The surface this nanobody covers on the uDENN domain of mouse C9orf72 is formed by a strand and a neighboring helical stretch. It is largely hydrophobic, with polar groups, including a histidine and an arginine, among the aliphatic and aromatic side chains.

Target sequence: SPLLAATFAYWDNILGPRVRHIWAPKTDQVLLSDGEITFLANHTLNGEILRNAESGAIDVKFFVLSEKGVIIVSLIFDGNWNGDRSTYGLSIILPQTELSFYLPLHRVCVDRLTHIIRKGRIWMHKERQENVQKIVLEGTERMEDQGQSIIPMLTGEVIPVMELLASMKSHS

Starting nanobody: EVQLVESGGRLVRTGGSLRLSCAASGSLDNFLVIGWFRQAPGKEREVVALILSGDNSPWHADFVKGRFTISRDNAKNTVYLQMNSLKPEDTAVYYCAAVPSSDGSLYWGQGTQVTVSS

This is the structural model for those sequences.
């Protein structure tokens, strides 16, 4: 597989940048320690300002960390997927030796990841509507962040992108 | 819309130096990535050096570190590849390539031949 990992990260109001989930290829995965993952989350989210002032904008970062031997492609977006408005990152991480393979596919990857984010926003909107409806109908339930986790939804979308890239590498 | 025109490829002797130029059709600030690939006969096209828009830092593949240097001239919308200590295995067609921030597709120049003789 050409990917080392895909990650979902967010800005925690108390703790700062945090990695919420890591999707690794099926095999001898994770060449990245917890400290390296935290560094990557900090780097992609810390101080980030969306280039488009319009709500719903997605910013694309492309970064090469030569000292770590990796490239990182991050889509940075705002949302309230943890209950409060925050900044989030959906990223893929590749070895820098894969630059020649990746660059021709950059547009496709960004399009696919953008689509995932858009579906996530729709999913979260529906999840919130159901929670509000439940509170209104039952009268006793509190607003909670205990709606269904978005991670299974994201997993169903991220894994196919990882598999697509692996397939394209085999046939290139 | 994106046009990249390479120049400067020629025959040089082992140990020699050569500077390639890539003239871009618009401001270099419009590119997420711009730089150089090469393709030797019978081999796959491989990345040589890039300038990344995020921090404008140069990136060089390991096989050229210390020998090749990528640079830019914003006034001329031109990216350069200074190649020193050339070896016969550097013989290849060198391509300028760029990814515009606006559309994300990879665009190529026509290529310029570099031949390094013993």
């Amino acid at each position: 597989s050409p990917l080392l990992a895909a990650t979902f990260a967010y800005w925690d109001n108390i703790l700062g940048p945090r990695v919420r989930h890591i999707w690794a290829p099926k095999t001898d995965q994770v060449l990245l320690s917890d400290g390296e993952i935290t560094f990557l989350a900090n780097h992609t989210l810390n101080g980030e300002i969306l280039r488009n002032a319009e709500s719903g904008a997605i910013d694309v970062k492309f970064f090469v960390l030569s000292e770590k031997g990796v490239i990182i492609v991050s889509l940075i977006f705002d949302g309230n997927w943890n209950g409060d408005r925050s900044t989030y990152g959906l990223s893929i991480i590749l070895p820098q030796t894969e630059l020649s393979f990746y660059l021709p596919l950059h547009r496709v990857c960004v399009d696919r990841l953008t689509h995932i984010i858009r579906k996530g926003r729709i999913w979260m909107h529906k999840e919130r509507q159901e929670n509000v409806q439940k509170i209104v109908l039952e009268g006793t339930e509190r607003m909670e962040d205990q709606g269904q986790s978005i991670i299974p939804m994201l997993t169903g979308e991220v894994i196919p992108v990882m598999e697509l890239l692996a397939s394209m590498k085999s046939h290139s | 819309e994106v046009q990249l025109v390479e120049s400067g490829g020629r025959l040089v002797r082992t140990g020699g130096s050569l500077r390639l130029s890539c003239a871009a059709s618009g401001s270099l600030d419009n590119f997420l990535v711009i730089g150089w690939f090469r393709q030797a006969p019978g081999k796959e096209r491989e990345v040589v050096a890039l300038i990344l828009s995020g921090d404008n830092s140069p990136w060089h593949a390991d096989f050229v570190k210390g020998r090749f240097t990528i640079s830019r001239d914003n006034a001329k919308n031109t990216v350069y590849l200074q190649m020193n200590s050339l070896k016969p295995e550097d013989t290849a067609v060198y391509y300028c390539a760029a990814v515009p921030s606006s559309d994300g597709s990879l665009y190529w120049g026509q290529g310029t031949q570099v031949t390094v003789s013993s």

Residues are numbered sequentially along each chain, without an antibody numbering scheme. All structures and binding effects described here come from computation, and none has been measured.

In the starting design, CDR1 residues L32 and V33 and CDR2 residue L52 gather around target F62, while binder W59 spans target V64, Q96 and L99. Binder F37, V47, L50 and L106 cover the helical patch of target L99, L103 and P104. In CDR3, G104 and S105 hydrogen-bond to target R107. Each mutant is made from the best design so far and compared with it.

The first mutant is D55Q in CDR2 paired with a CDR3 change, written D55→Q + L106→F, and its predicted affinity decreases. Originally, D55 only grazes target F63, and L106 rests against target L103 and P104. The mutant cannot be placed reliably on the target, and this comparison cannot separate the two substitutions. Neither is kept.

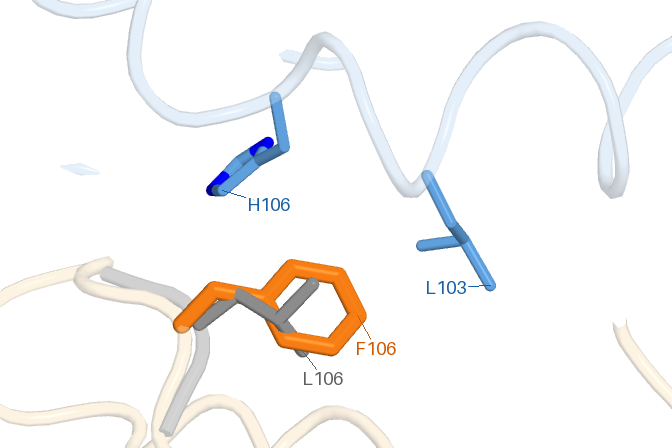
L106→F near target L103 and H106, with the old binder laid onto the new pose, the old side chain gray, the new one orange and target residues blue. The close-ups each come from a single predicted structure, whose polar contacts are dashed; the text goes by what most predictions agree on, which may be fewer bonds.

With D55→F alone, computed binding goes down. A large aromatic ring replaces the small acid beside target F63, but no dependable pose emerges to explain the loss. A nearby aromatic residue on the target is evidently no guarantee that another ring will help.

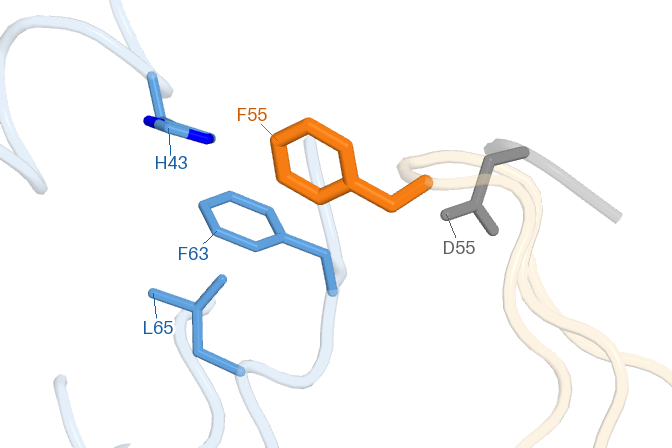
D55→F with target H43, F63 and L65.

D55→Q alone increases predicted affinity greatly and gives the new best design so far. Where aspartate hardly reached the target, glutamine hydrogen-bonds to the backbone of target V64. It is longer and, unlike aspartate, can donate a hydrogen bond, which probably suits the exposed strand. Elsewhere, binder D103 gains a salt bridge to target R107, and binder W59 loses its packing against target Q96. The result also implicates L106→F in the first mutant's decline.

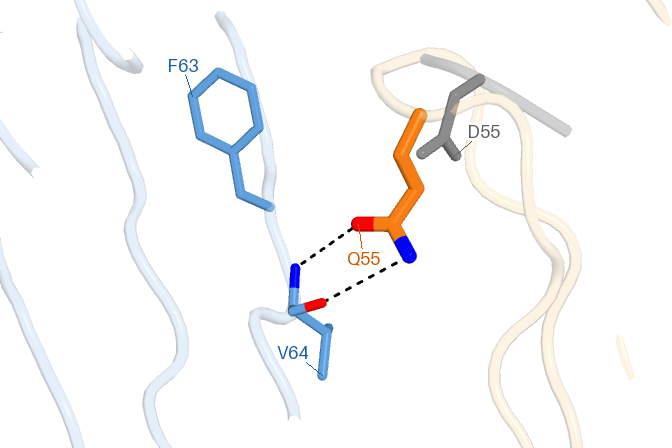
D55→Q with target F63 and V64.

Computed binding drops sharply for V99→H + G104→D + S105→D. Before the change, V99 lies against target H106, while the G104 backbone and S105 hydrogen-bond to target R107. Afterward, the binding geometry is uncertain. Acids near an arginine look attractive, but they arrive with a bulkier residue at 99 and the loss of a flexible glycine, so no single cause can be assigned.

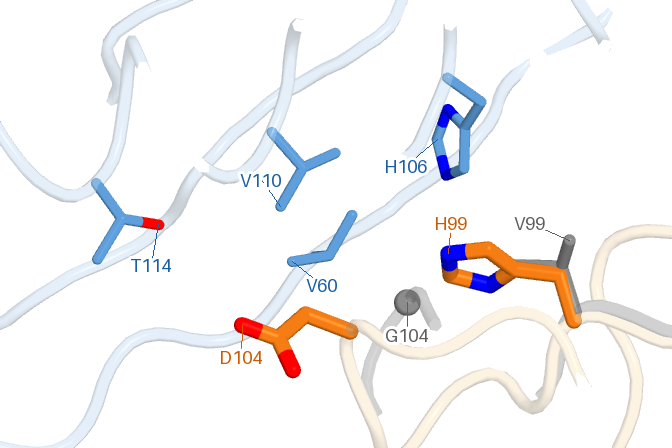
G104→D and V99→H near target V60, H106, V110 and T114, with the old binder laid onto the new pose.

L32→F + P100→S brings a large decrease in predicted affinity. L32 had touched target F62 and H106, whereas P100 in CDR3 had no persistent contact. With no trustworthy pose for the mutant, crowding by the larger ring cannot be told apart from a change in the loop.

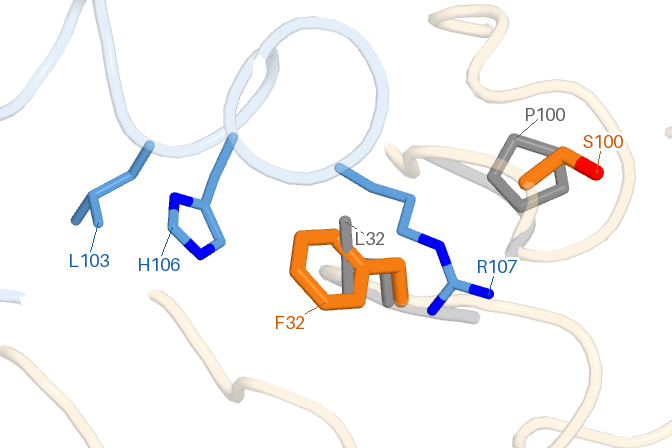
L32→F and P100→S near target L103, H106 and R107, with the old binder laid onto the new pose.

P100→S by itself sends computed binding far down, so it could account for the preceding result. Neither proline nor serine makes a lasting contact with the target, yet binder V47 loses its packing against target L99, and the salt bridge from binder D103 to target R107 disappears. The effect appears indirect, perhaps because serine favors a different arrangement of CDR3. The best design so far still carries only D55→Q.

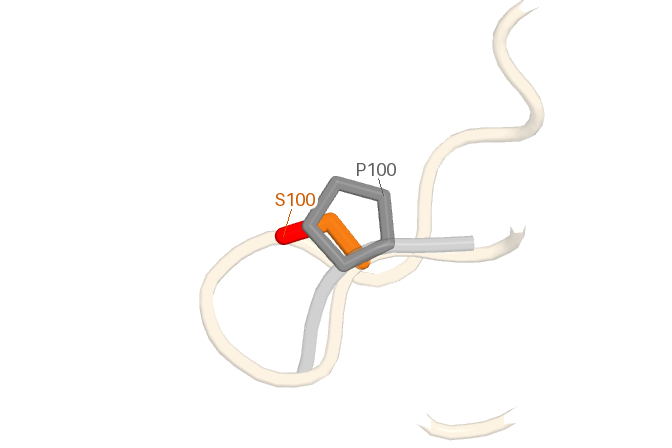
P100→S, with no target residue close enough to be drawn.

For L32→V + Q55→E + S105→Q, predicted affinity decreases. V32 keeps target F62 but trades target H106 for V60 and K61, and Q105 retains a hydrogen bond to target R107. E55 bonds to target H43 in place of the V64 backbone. Binder S53 and G54 gain hydrogen bonds to the backbone of target F62, while binder L52 and W59 both lose target V64. CDR2 seems to have shifted, with the new contacts failing to repay the lost ones.

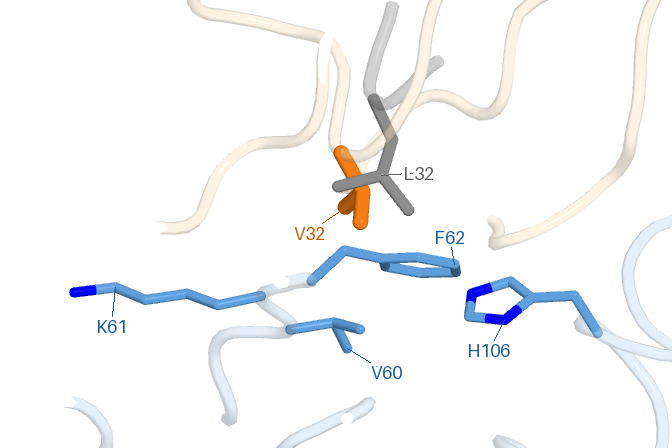
L32→V with target V60, K61, F62 and H106.

L32→Y + Q55→T + S105→Y makes computed binding go down steeply. The replaced residues had engaged target F62 and H106, the V64 backbone, and R107, respectively, and the mutant has no well-defined pose. Threonine may be too short to reach the strand, or the tyrosines too bulky, but neither idea is tested separately.

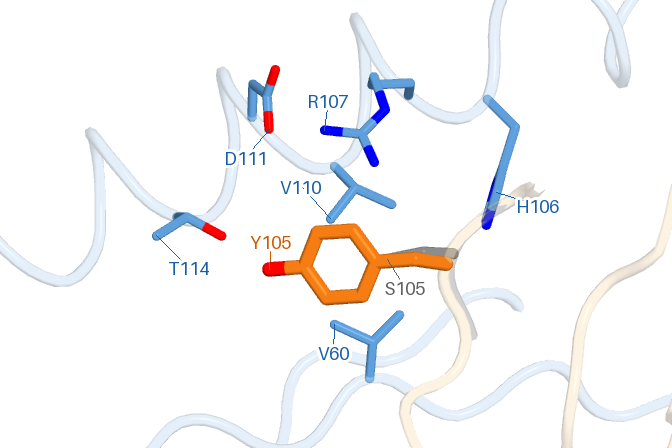
S105→Y near target V60, H106, R107, V110, D111 and T114, with the old binder laid onto the new pose.

With G104→N + S105→D, predicted affinity increases, and both substitutions are carried forward. N104 preserves the backbone hydrogen bond to target R107, while its side chain meets target H106 and V110 and hydrogen-bonds to the histidine. D105 replaces serine's hydrogen bond with a salt bridge to target R107. Binder D103 gives up its own bridge, and binder L32 loses target H106, but the pair's gains apparently outweigh these costs. S105→D is therefore acceptable in this company, which directs suspicion in the earlier CDR3 triple toward V99→H, G104→D or the clustering of acids.

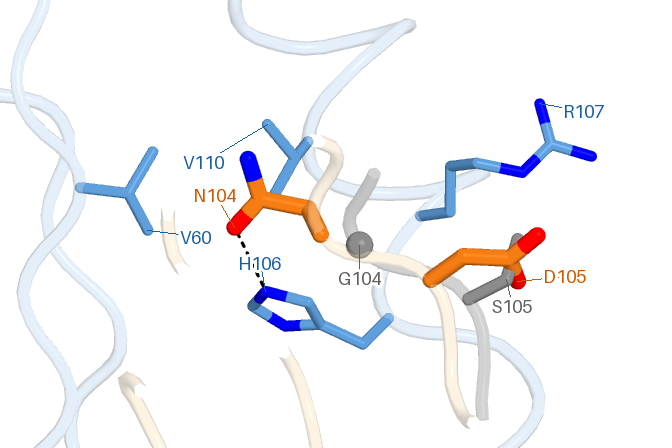
G104→N and S105→D with target V60, H106, R107 and V110.

L52→F + V99→I + S101→R raises computed binding slightly, making this the best design so far. F52 keeps leucine's contacts with target F62 and V64 and adds F63. I99 settles against target H106, which valine only brushed in the preceding design, and R101 scarcely reaches target V60. Binder L32 loses target F62. Fuller hydrophobic packing is a plausible source of the small gain, although no substitution is isolated.

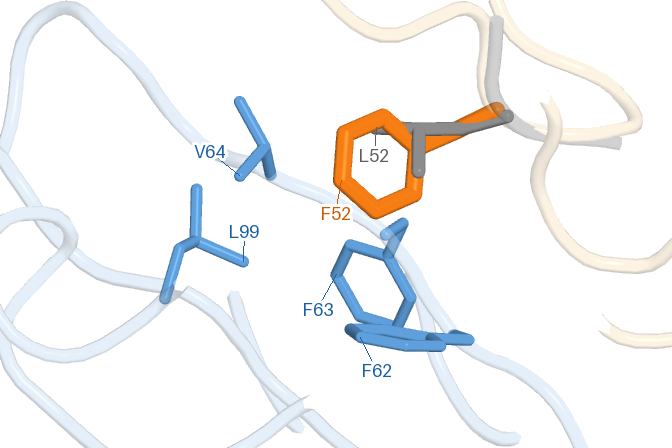
L52→F with target F62, F63, V64 and L99.

D105→N leaves predicted affinity essentially unchanged. The salt bridge to target R107 gives way to a glancing contact, and binder N104 loses its backbone bond to that arginine. Binder D103 gains a backbone hydrogen bond to the same residue, which may compensate. The charge appears dispensable, but with nothing gained, D105 stays.

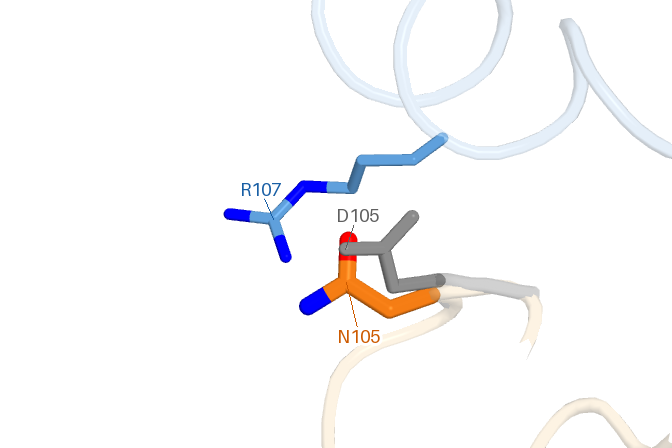
D105→N with target R107.

Computed binding holds about level for L32→F + D105→G + L106→F, which is not adopted. F32 adds target F62 to leucine's contact with V60, G105 forfeits the salt bridge, and F106 covers target L103 and P104 as leucine did. Gains and losses may cancel. Phenylalanine at 106 is tolerated here, unlike in the first mutant, so its effect seems to depend on the surrounding sequence.

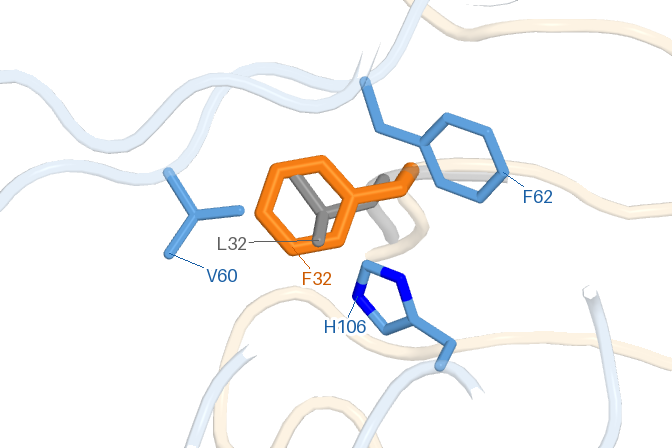
L32→F with target V60, F62 and H106.

D29→S + D105→N makes no appreciable difference to predicted affinity and is also set aside. Position 29 in CDR1 has no stable target contact with either side chain. N105 now lies along target R107 and hydrogen-bonds to it, suggesting that a neutral amide can stand in for the acid.

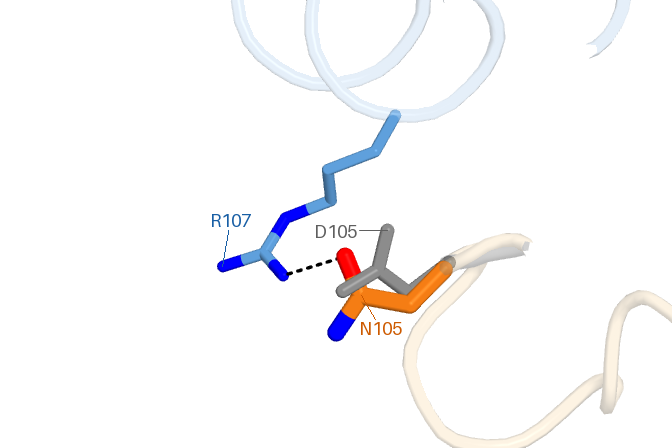
D105→N with target R107.

With S57→K + P100→A + D105→N, computed binding stays about the same, and the best design so far is retained. Positions 57 and 100 still lack steady target contacts, and N105 again hydrogen-bonds to target R107. Binder I99 gains target F62, while binder F52 loses target F63 and V64. Alanine's acceptability here suggests that the earlier penalty at 100 reflects serine or its context more than a strict need for proline.

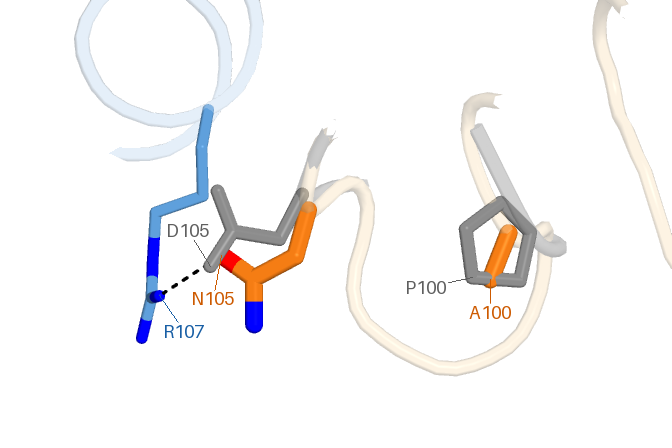
D105→N and P100→A with target R107.

The best design overall carries L52→F + D55→Q + V99→I + S101→R + G104→N + S105→D. Its interface is confidently modelled, and its predicted affinity is far above that of the start.

Final nanobody: EVQLVESGGRLVRTGGSLRLSCAASGSLDNFLVIGWFRQAPGKEREVVALIFSGQNSPWHADFVKGRFTISRDNAKNTVYLQMNSLKPEDTAVYYCAAIPRSDNDLYWGQGTQVTVSS

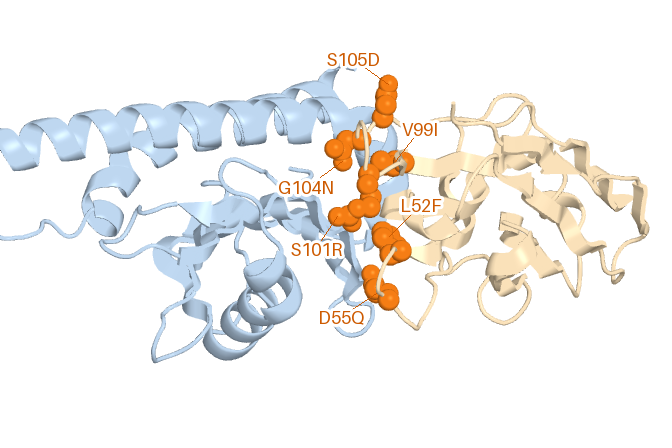
The final complex, with the target pale blue, the binder pale orange and side chains that differ from the start as orange spheres.

The predictions favor a binder that combines broad hydrophobic coverage with well-placed polar groups. Nonpolar side chains at binder 32, 33 and 52 cover the strand from target V60 to V64. Binder F37, V47, L50 and L106 cover target L99, L103 and P104, with binder W59 linking the two patches. The clearest single preference is glutamine at binder 55, which reaches the backbone of target V64. In CDR3, the favored combination is an aliphatic residue at 99 against target H106, asparagine at 104 against target H106 and V110, and aspartate or asparagine at 105 facing target R107.

The predictions argue against phenylalanine at binder 55 and serine at 100, and advise caution with phenylalanine at 106. Glutamate or threonine at 55, tyrosines at 32 and 105, and histidine at 99 with aspartate at 104 are disfavored too, though only as parts of combinations.